# Mutating a minibinder against a Brassica U-box protein

The target is a U-box domain-containing protein from Brassica.

Target sequence: MGTETYITVPSFFKCPISLDVMRSPVSLCTGVTYDRASIQRWLDGGNNTCPATMQVLRTKEFIPNLTLQRLIKAWSDSVGRYAAASPPPDPTLKEVNESLRRLSLEKDDC

Starting binder: SPSMEEKKRKNDDGKIETIFLFSFKGKTEIMPFLFDDDELDDEEFIEAIKQQAKLAFKEFLRNNFGEEYLKELQ

Predicted starting complex, target first:
């Protein structure tokens, strides 16, 4: 197997319900963060538990996790830039840009 | 030996580009961030980025090589 470089999708950025990168992270009283749409659907389905911990919720109110939203945005903006960029003249970024381009082609070929 | 390197620069748009490069035994992963220059003064935000990089590096080691190497990061 050859050496490959991958862009990591941090597991903390993923909603435990949808397994996708969160768009609007919100935290429950259990301390677990979900994408707002996913946890709202869970609760609207008649559930009263935190899916990740199975604890019964004392409150169905949730608080936006603005710090996590900023982290996800900073990461997402950077990933989008690398996927779109031509190789830059800066030699320290050439290998990184080439690896990102390969990863995009592998995902798109399917 | 496992390596996490931080590469940081300010680009021509005035934004901060930060890349965390994880490498060990021929495998590499990157965790990149792009944010505005004035966010460098937000110590809570910068600490959050560094904490996320450390967590991602632990996952890189666990997923590819097993839990034994996690002890060296505690």
């Amino acid at each position: 197997m050859g050496t490959e470089t991958y862009i990591t999708v941090p597991s903390f950025f993923k909603c435990p319900i949808s397994l996708d990168v969160m768009r609007s992270p919100v935290s429950l009283c259990t301390g677990v963060t979900y994408d707002r749409a996913s946890i709202q659907r869970w609760l609207d389905g008649g559930n009263n538990t935190c899916p990740a911990t199975m604890q019964v919720l004392r409150t169905k109110e949730f608080i936006p996790n603005l710090t996590l939203q900023r982290l996800i945005k900073a990461w997402s903006d950077s990933v989008g830039r690398y996927a779109a960029a031509s190789p830059p003249p800066d030699p320290t970024l050439k290998e990184v840009n080439e690896s990102l381009r390969r990863l995009s082609l592998e995902k798109d070929d399917c | 030996s496992p390596s996490m390197e931080e590469k940081k620069r300010k680009n021509d748009d005035g934004k901060i580009e930060t890349i965390f490069l994880f490498s060990f035994k021929g495998k590499t992963e990157i965790m990149p961030f792009l944010f505005d220059d004035d966010e460098l003064d937000d110590e809570e935000f910068i600490e959050a980025i560094k904490q996320q990089a450390k967590l991602a590096f632990k996952e890189f080691l666990r997923n590819n090589f097993g839990e034994e190497y996690l002890k060296e990061l505690q």

All structures here are modeled, so every effect on binding is a prediction, not a measurement.

1. E17D+E39L+Q52L+E59D is expected to be a weaker binder than the starting design and is dropped. Binder Glu17 and Glu39 form salt bridges with target Arg81 and Arg70, respectively; the shorter Asp17 and the uncharged Leu39 lose them. On the binder's second helix, Leu52 keeps glutamine's contacts with target Phe12 and Phe13 but not Leu71, while Asp59 preserves a hydrogen bond to target Ser11. The lost charge pairs are a plausible cause, though no mutation is isolated.

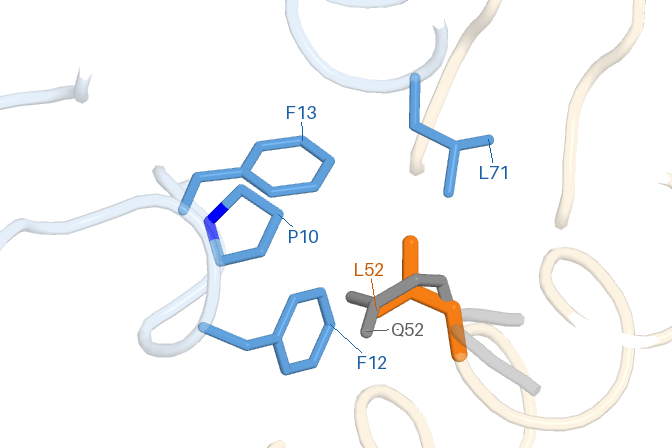
Q52L near target Pro10, Phe12, Phe13 and Leu71, with the old side chain in gray, the new one in orange and target residues in blue. Only one of the repeated predictions is pictured each time, with dashes for its possible hydrogen bonds; some don't hold up in repeat predictions, and the text doesn't count them.

2. K10E+I30L+M31L+K50R also gives a weaker predicted binder than the start. In the binder's third strand, Ile30 makes backbone hydrogen bonds with target Tyr6 and Thr8. Leu30 keeps only the Tyr6 bond and loses contact with target Leu100, while binder Leu31 retains target Pro10 but not Thr8. Binder Glu10 only grazes the target and Arg50 makes no lasting contact, so the altered strand is the likelier explanation.

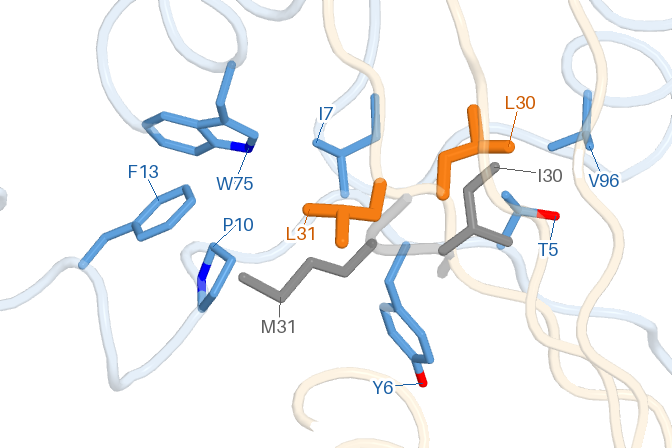
I30L+M31L beside target Tyr6, Ile7, Pro10, Phe13 and Trp75.

3. L34S leaves expected binding about unchanged and is not kept. Binder Leu34 lies against target Asp77 and Ser78 and shares a backbone hydrogen bond with target Ala74. Serine gives up Asp77 but retains the rest, suggesting that a large hydrophobic side chain is optional here. The bond between binder Ile30 and target Thr8 also disappears, at no evident cost.

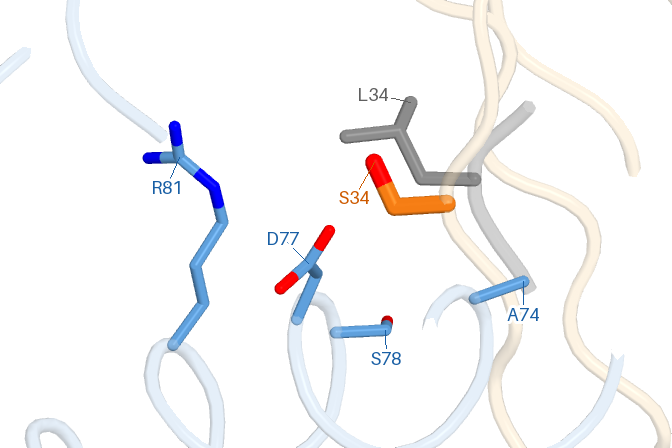
L34S with target Ala74, Asp77, Ser78 and Arg81.

4. With K27R, the variant is predicted to bind about as well as the start, which stays in place. Binder Lys27 brushes target Glu4, whereas arginine rests against target Tyr6, as binder Glu29 now does too. Meanwhile, binder Gln52 loses target Phe12. The mutation preserves the charge and seems only to trade contacts.

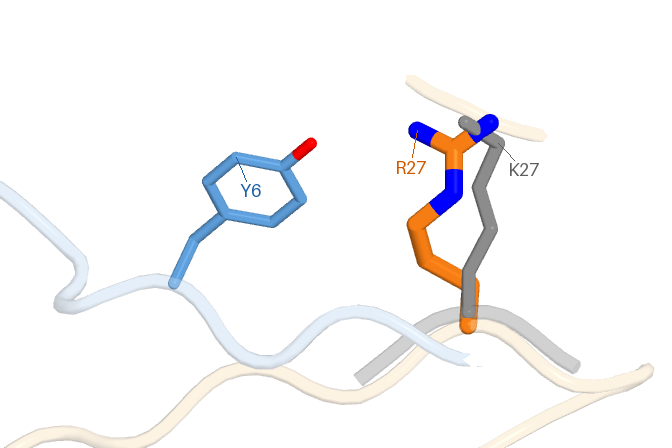
K27R beside target Tyr6, with the old binder overlaid on the new pose.

5. F33T is expected to be a much weaker binder and is discarded. Binder Phe33, on the third strand, sits against Ala74 and Trp75 of a target helix. With threonine, the binder cannot be placed reliably, so its new contacts are unknown. A small, polar side chain probably cannot cover the hydrophobic surface that the phenyl ring occupies.

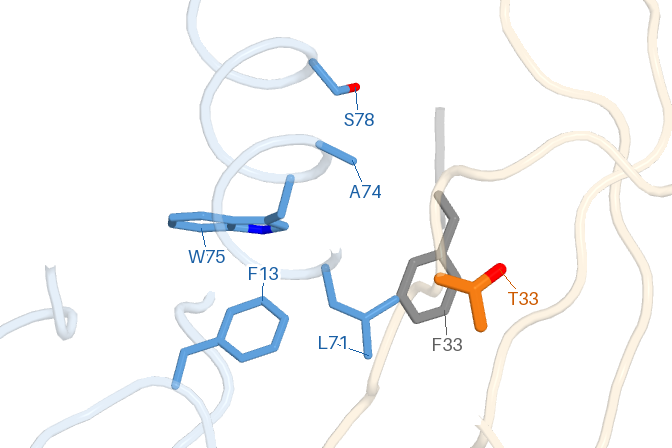
F33T among target Phe13, Leu71, Ala74, Trp75 and Ser78.

6. E17R weakens predicted binding, so the start remains the best design so far. The salt bridge from binder Glu17, on the second strand, to target Arg81 is gone, and the new arginine finds no steady partner. This fits a preference for an acid long enough to reach Arg81, as the aspartate in variant 1 also suggests.

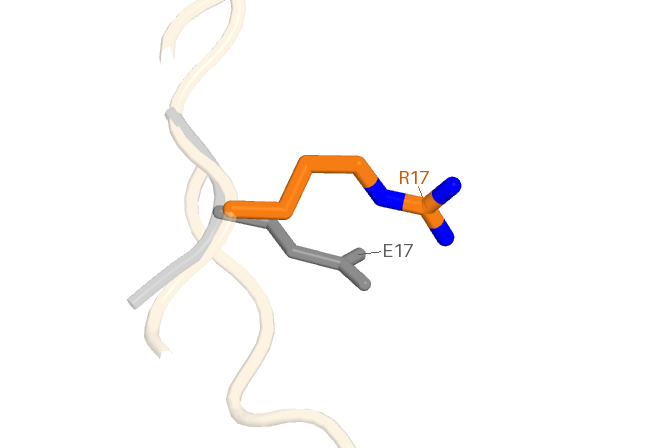
E17R, with the old binder overlaid on the new pose and no target residue near enough to draw.

7. N11L is expected to be a stronger binder and becomes the best design so far. Binder Asn11, on the first strand, only skims target Arg81; leucine lightly touches both Arg81 and Leu103. Elsewhere, binder Met31 exchanges target Thr8 for Phe13 and binder Glu29 settles against Thr8, while binder Ile30 loses its Thr8 bond and binder Gln52 its Phe12 contact. A nonpolar side chain may suit the neighborhood of Leu103, but these small shifts do not clearly explain the gain.

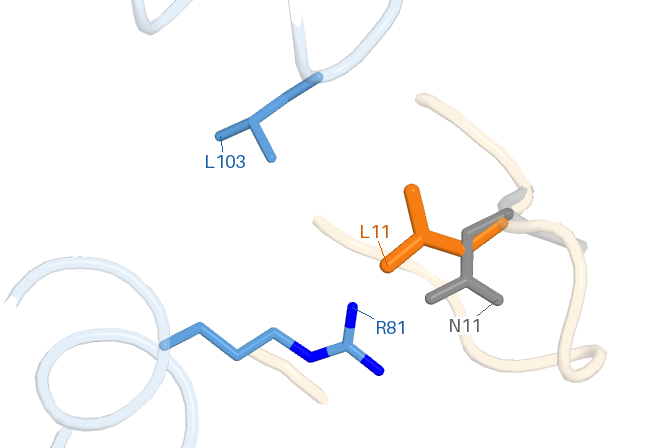
N11L near target Arg81 and Leu103, with the old binder overlaid on the new pose.

8. Adding K8Q+E29M+F33Q+A48R to the N11L design yields a far weaker predicted binder, and the set is dropped. No dependable bound arrangement emerges. Methionine cannot replace the hydrogen bond from binder Glu29 to target Thr8, arginine brings bulk and charge where binder Ala48 meets target Leu71, and glutamine removes the binder's Phe33 ring. That last change echoes variant 5, although any of the mutations could contribute.

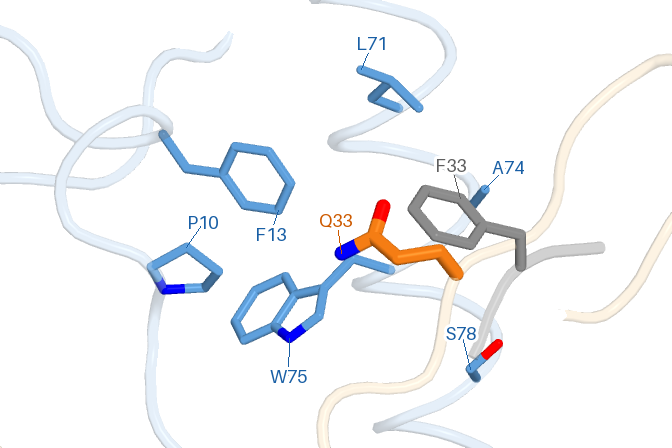
F33Q amid target Pro10, Phe13, Leu71, Ala74 and Trp75.

9. E39R is expected to be a weaker binder than the N11L design. Glu39, on the binder's first helix, pairs with target Arg70, while arginine holds no lasting contact. Binder Met31 and Ala48 also lose target Phe13 and Leu71, respectively. Replacing an attraction with two like charges is the probable cause.

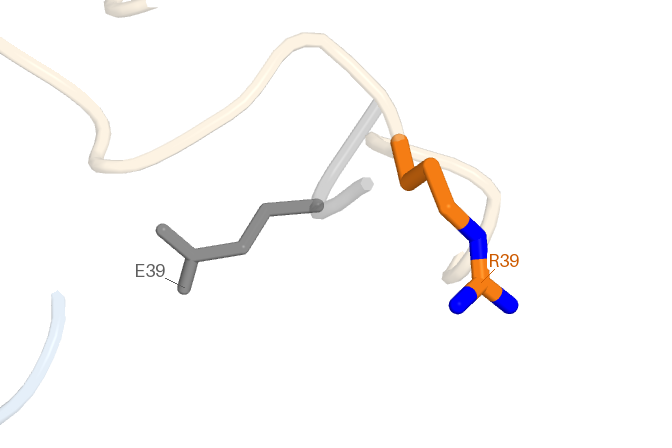
E39R, with the old binder superimposed on the new pose and no target residue within drawing range.

10. F33Y lowers predicted affinity, and phenylalanine stays. Binder Tyr33 keeps the contacts with target Ala74 and Trp75 and adds target Phe13 and Leu71, though binder Lys7 loses target Leu105. Touching more residues does not help here, perhaps because the hydroxyl is costly to bury among nonpolar side chains without a hydrogen-bond partner.

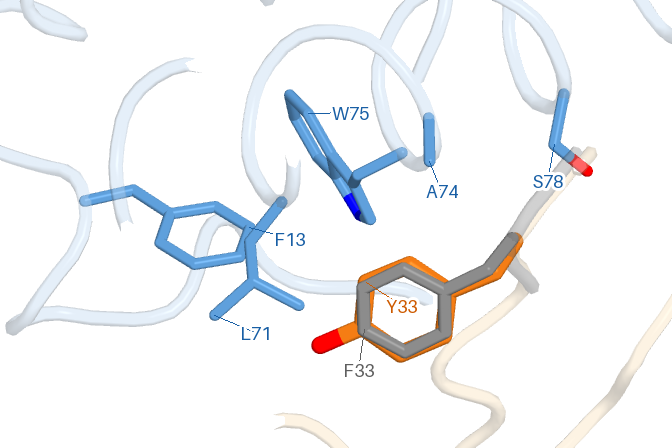
F33Y with target Phe13, Leu71, Ala74, Trp75 and Ser78.

11. A56K makes a stronger predicted binder and is carried forward with N11L. From the binder's second helix, Ala56 scarcely reaches target Phe12. Lysine lies along target Pro10 and Phe12 and hydrogen-bonds to target Thr8. Its long carbon chain and polar tip seem well matched to a hydrophobic patch bordered by a polar residue. Binder Glu29 also gains target Tyr6, and binder Gln52 regains Phe12.

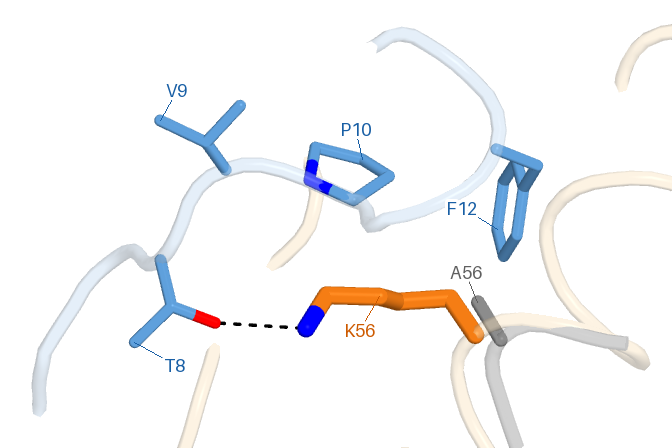
A56K beside target Thr8, Val9, Pro10 and Phe12.

12. K8I+I19L+M31F+Q52S is expected to be a stronger binder than N11L+A56K, and all four mutations join the best design so far. Binder Met31 contacts target Pro10, Phe12 and Phe13; phenylalanine exchanges Phe12 for Trp75. Binder Leu19 sits more fully against target Tyr82 than isoleucine does. The smaller binder Ser52 keeps target Phe12 but releases Leu71, which binder Phe33 picks up. Binder position 8 has no steady contact either way. Better packing around the target's aromatic residues may explain the gain, but no single mutation can be credited.

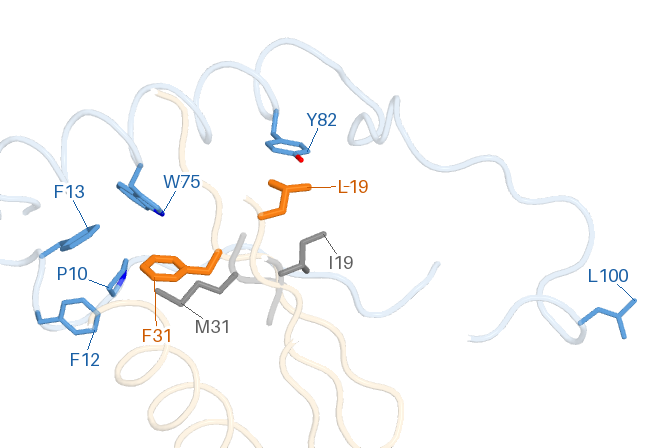
M31F+I19L with target Pro10, Phe12, Phe13, Trp75 and Tyr82.

13. For S3E+I30A+F31L+D42A, expected binding is much weaker, and none is kept. The model no longer settles on a clear binding position. Binder Ser3 has only a marginal contact with target Leu105 to lose, but D42A removes a salt bridge to target Arg70. I30A and F31L shrink adjacent strand side chains that meet target Thr5, Pro10, Phe13 and Trp75. Lost charge pairing and lost packing may add up, in unknown shares.

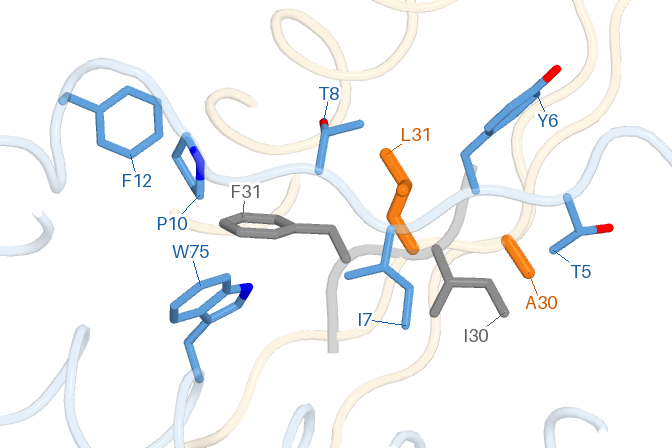
F31L+I30A near target Thr5, Tyr6, Pro10 and Trp75, with the variant overlaid on the earlier design's pose.

14. E5R is predicted to be on a par with the best design so far and is not adopted. Neither glutamate nor arginine at this position in the binder's first strand contacts the target steadily. The binder's placement shifts, but the charge reversal appears tolerable, probably because it breaks no salt bridge to the target.

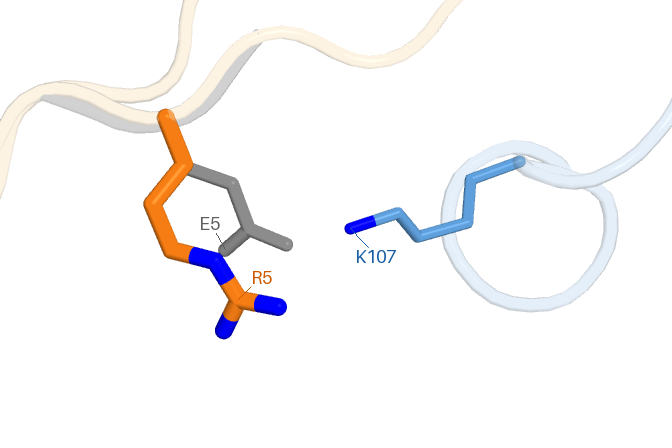
E5R and target Lys107, with the old binder overlaid on the new pose.

15. D13I+T28W+F33W+L34W is expected to be a far weaker binder and is set aside. Its placement is too uncertain to read contacts from. Isoleucine removes the salt bridge between binder loop residue Asp13 and target Arg81. The tryptophans all fall on the binder's third strand, replacing Thr28, whose backbone pairs with target Glu4 and Tyr6, and Phe33 and Leu34, which meet the target helix. Their bulk may crowd this close fit, though the effects cannot be separated.

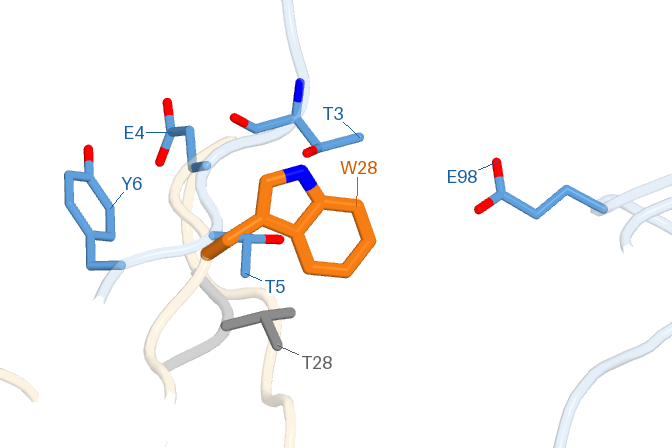
T28W near target Thr3, Glu4, Thr5 and Tyr6, with the variant overlaid on the earlier design's pose.

16. E59Y makes little difference to expected binding, so glutamate stays. Binder Glu59, on the second helix, touches target Pro10 and hydrogen-bonds to the side chain and backbone of target Ser11. Tyrosine instead leans on target Phe12, and binder Ile30 recovers target Ile7. The added packing may roughly repay the lost hydrogen bonds.

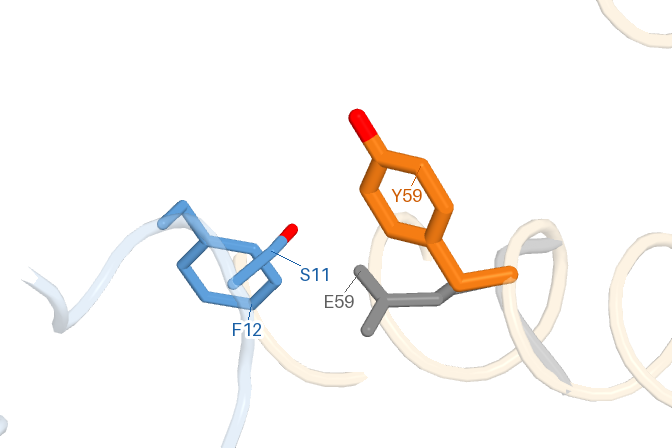
E59Y beside target Ser11 and Phe12, with the old binder overlaid on the new pose.

17. E39R, now made in the design from variant 12, gives a much weaker predicted binder and is rejected. Binder Glu39 again starts out paired with target Arg70, and this time arginine leaves no trustworthy bound model. Charge repulsion fits both this result and variant 9, but the contacts do not explain why the penalty is larger here.

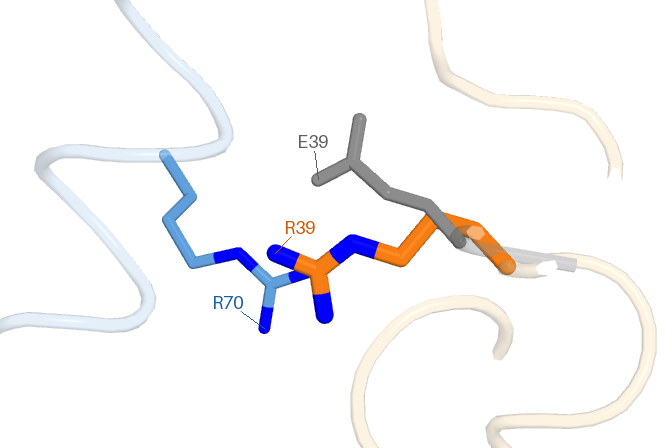
E39R and target Arg70, with the variant overlaid on the earlier design's pose.

18. F31L is expected to bind about as well as the best design so far, which keeps Phe31. The ring rests against target Pro10, Phe13 and Trp75, whereas leucine only brushes Pro10 and Trp75. Binder Phe33 takes up the Phe13 contact, possibly compensating. An aromatic ring thus seems optional at position 31, and F31L alone does not account for variant 13.

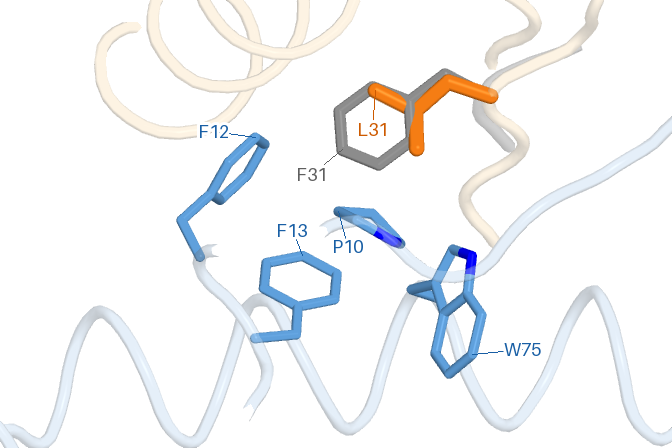
F31L with target Pro10, Phe12, Phe13 and Trp75.

The best design overall is variant 12, which carries K8I+N11L+I19L+M31F+Q52S+A56K and is expected to be a much stronger binder than the start.

Final sequence: SPSMEEKIRKLDDGKIETLFLFSFKGKTEIFPFLFDDDELDDEEFIEAIKQSAKLKFKEFLRNNFGEEYLKELQ

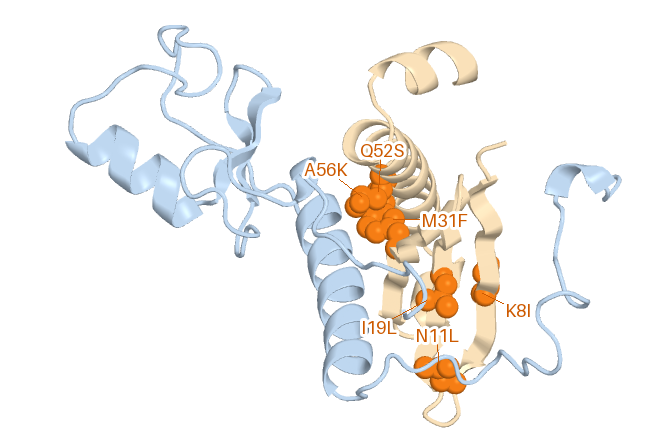
The final complex, with the target in pale blue, the binder in pale orange and side chains that differ from the start as orange spheres.

The predictions favor a binder strand whose backbone pairs with target Glu4 and Tyr6 through positions 28 and 30, and with target Ala74 through position 34. Phenylalanine is preferred at binder position 33, against target Leu71, Ala74 and Trp75. Binder Phe45, Ala48 and Ile49 also cover Leu71, although none is tested alone. Acids suit the target's arginines: binder Glu39 and Asp42 face Arg70, while Arg81 pairs with binder Glu17 at the start and Asp13 in the final design.

On the binder, leucine at 11 and lysine at 56 each improve predicted binding, the lysine apparently by combining packing with a hydrogen bond. Position 31 accepts leucine, 34 serine, 27 arginine and 59 tyrosine with little expected change. The predictions argue against a small or hydroxyl-bearing residue at 33, positive charge at 17 or 39 and, less certainly, shrinking or enlarging several side chains of the pairing strand at once.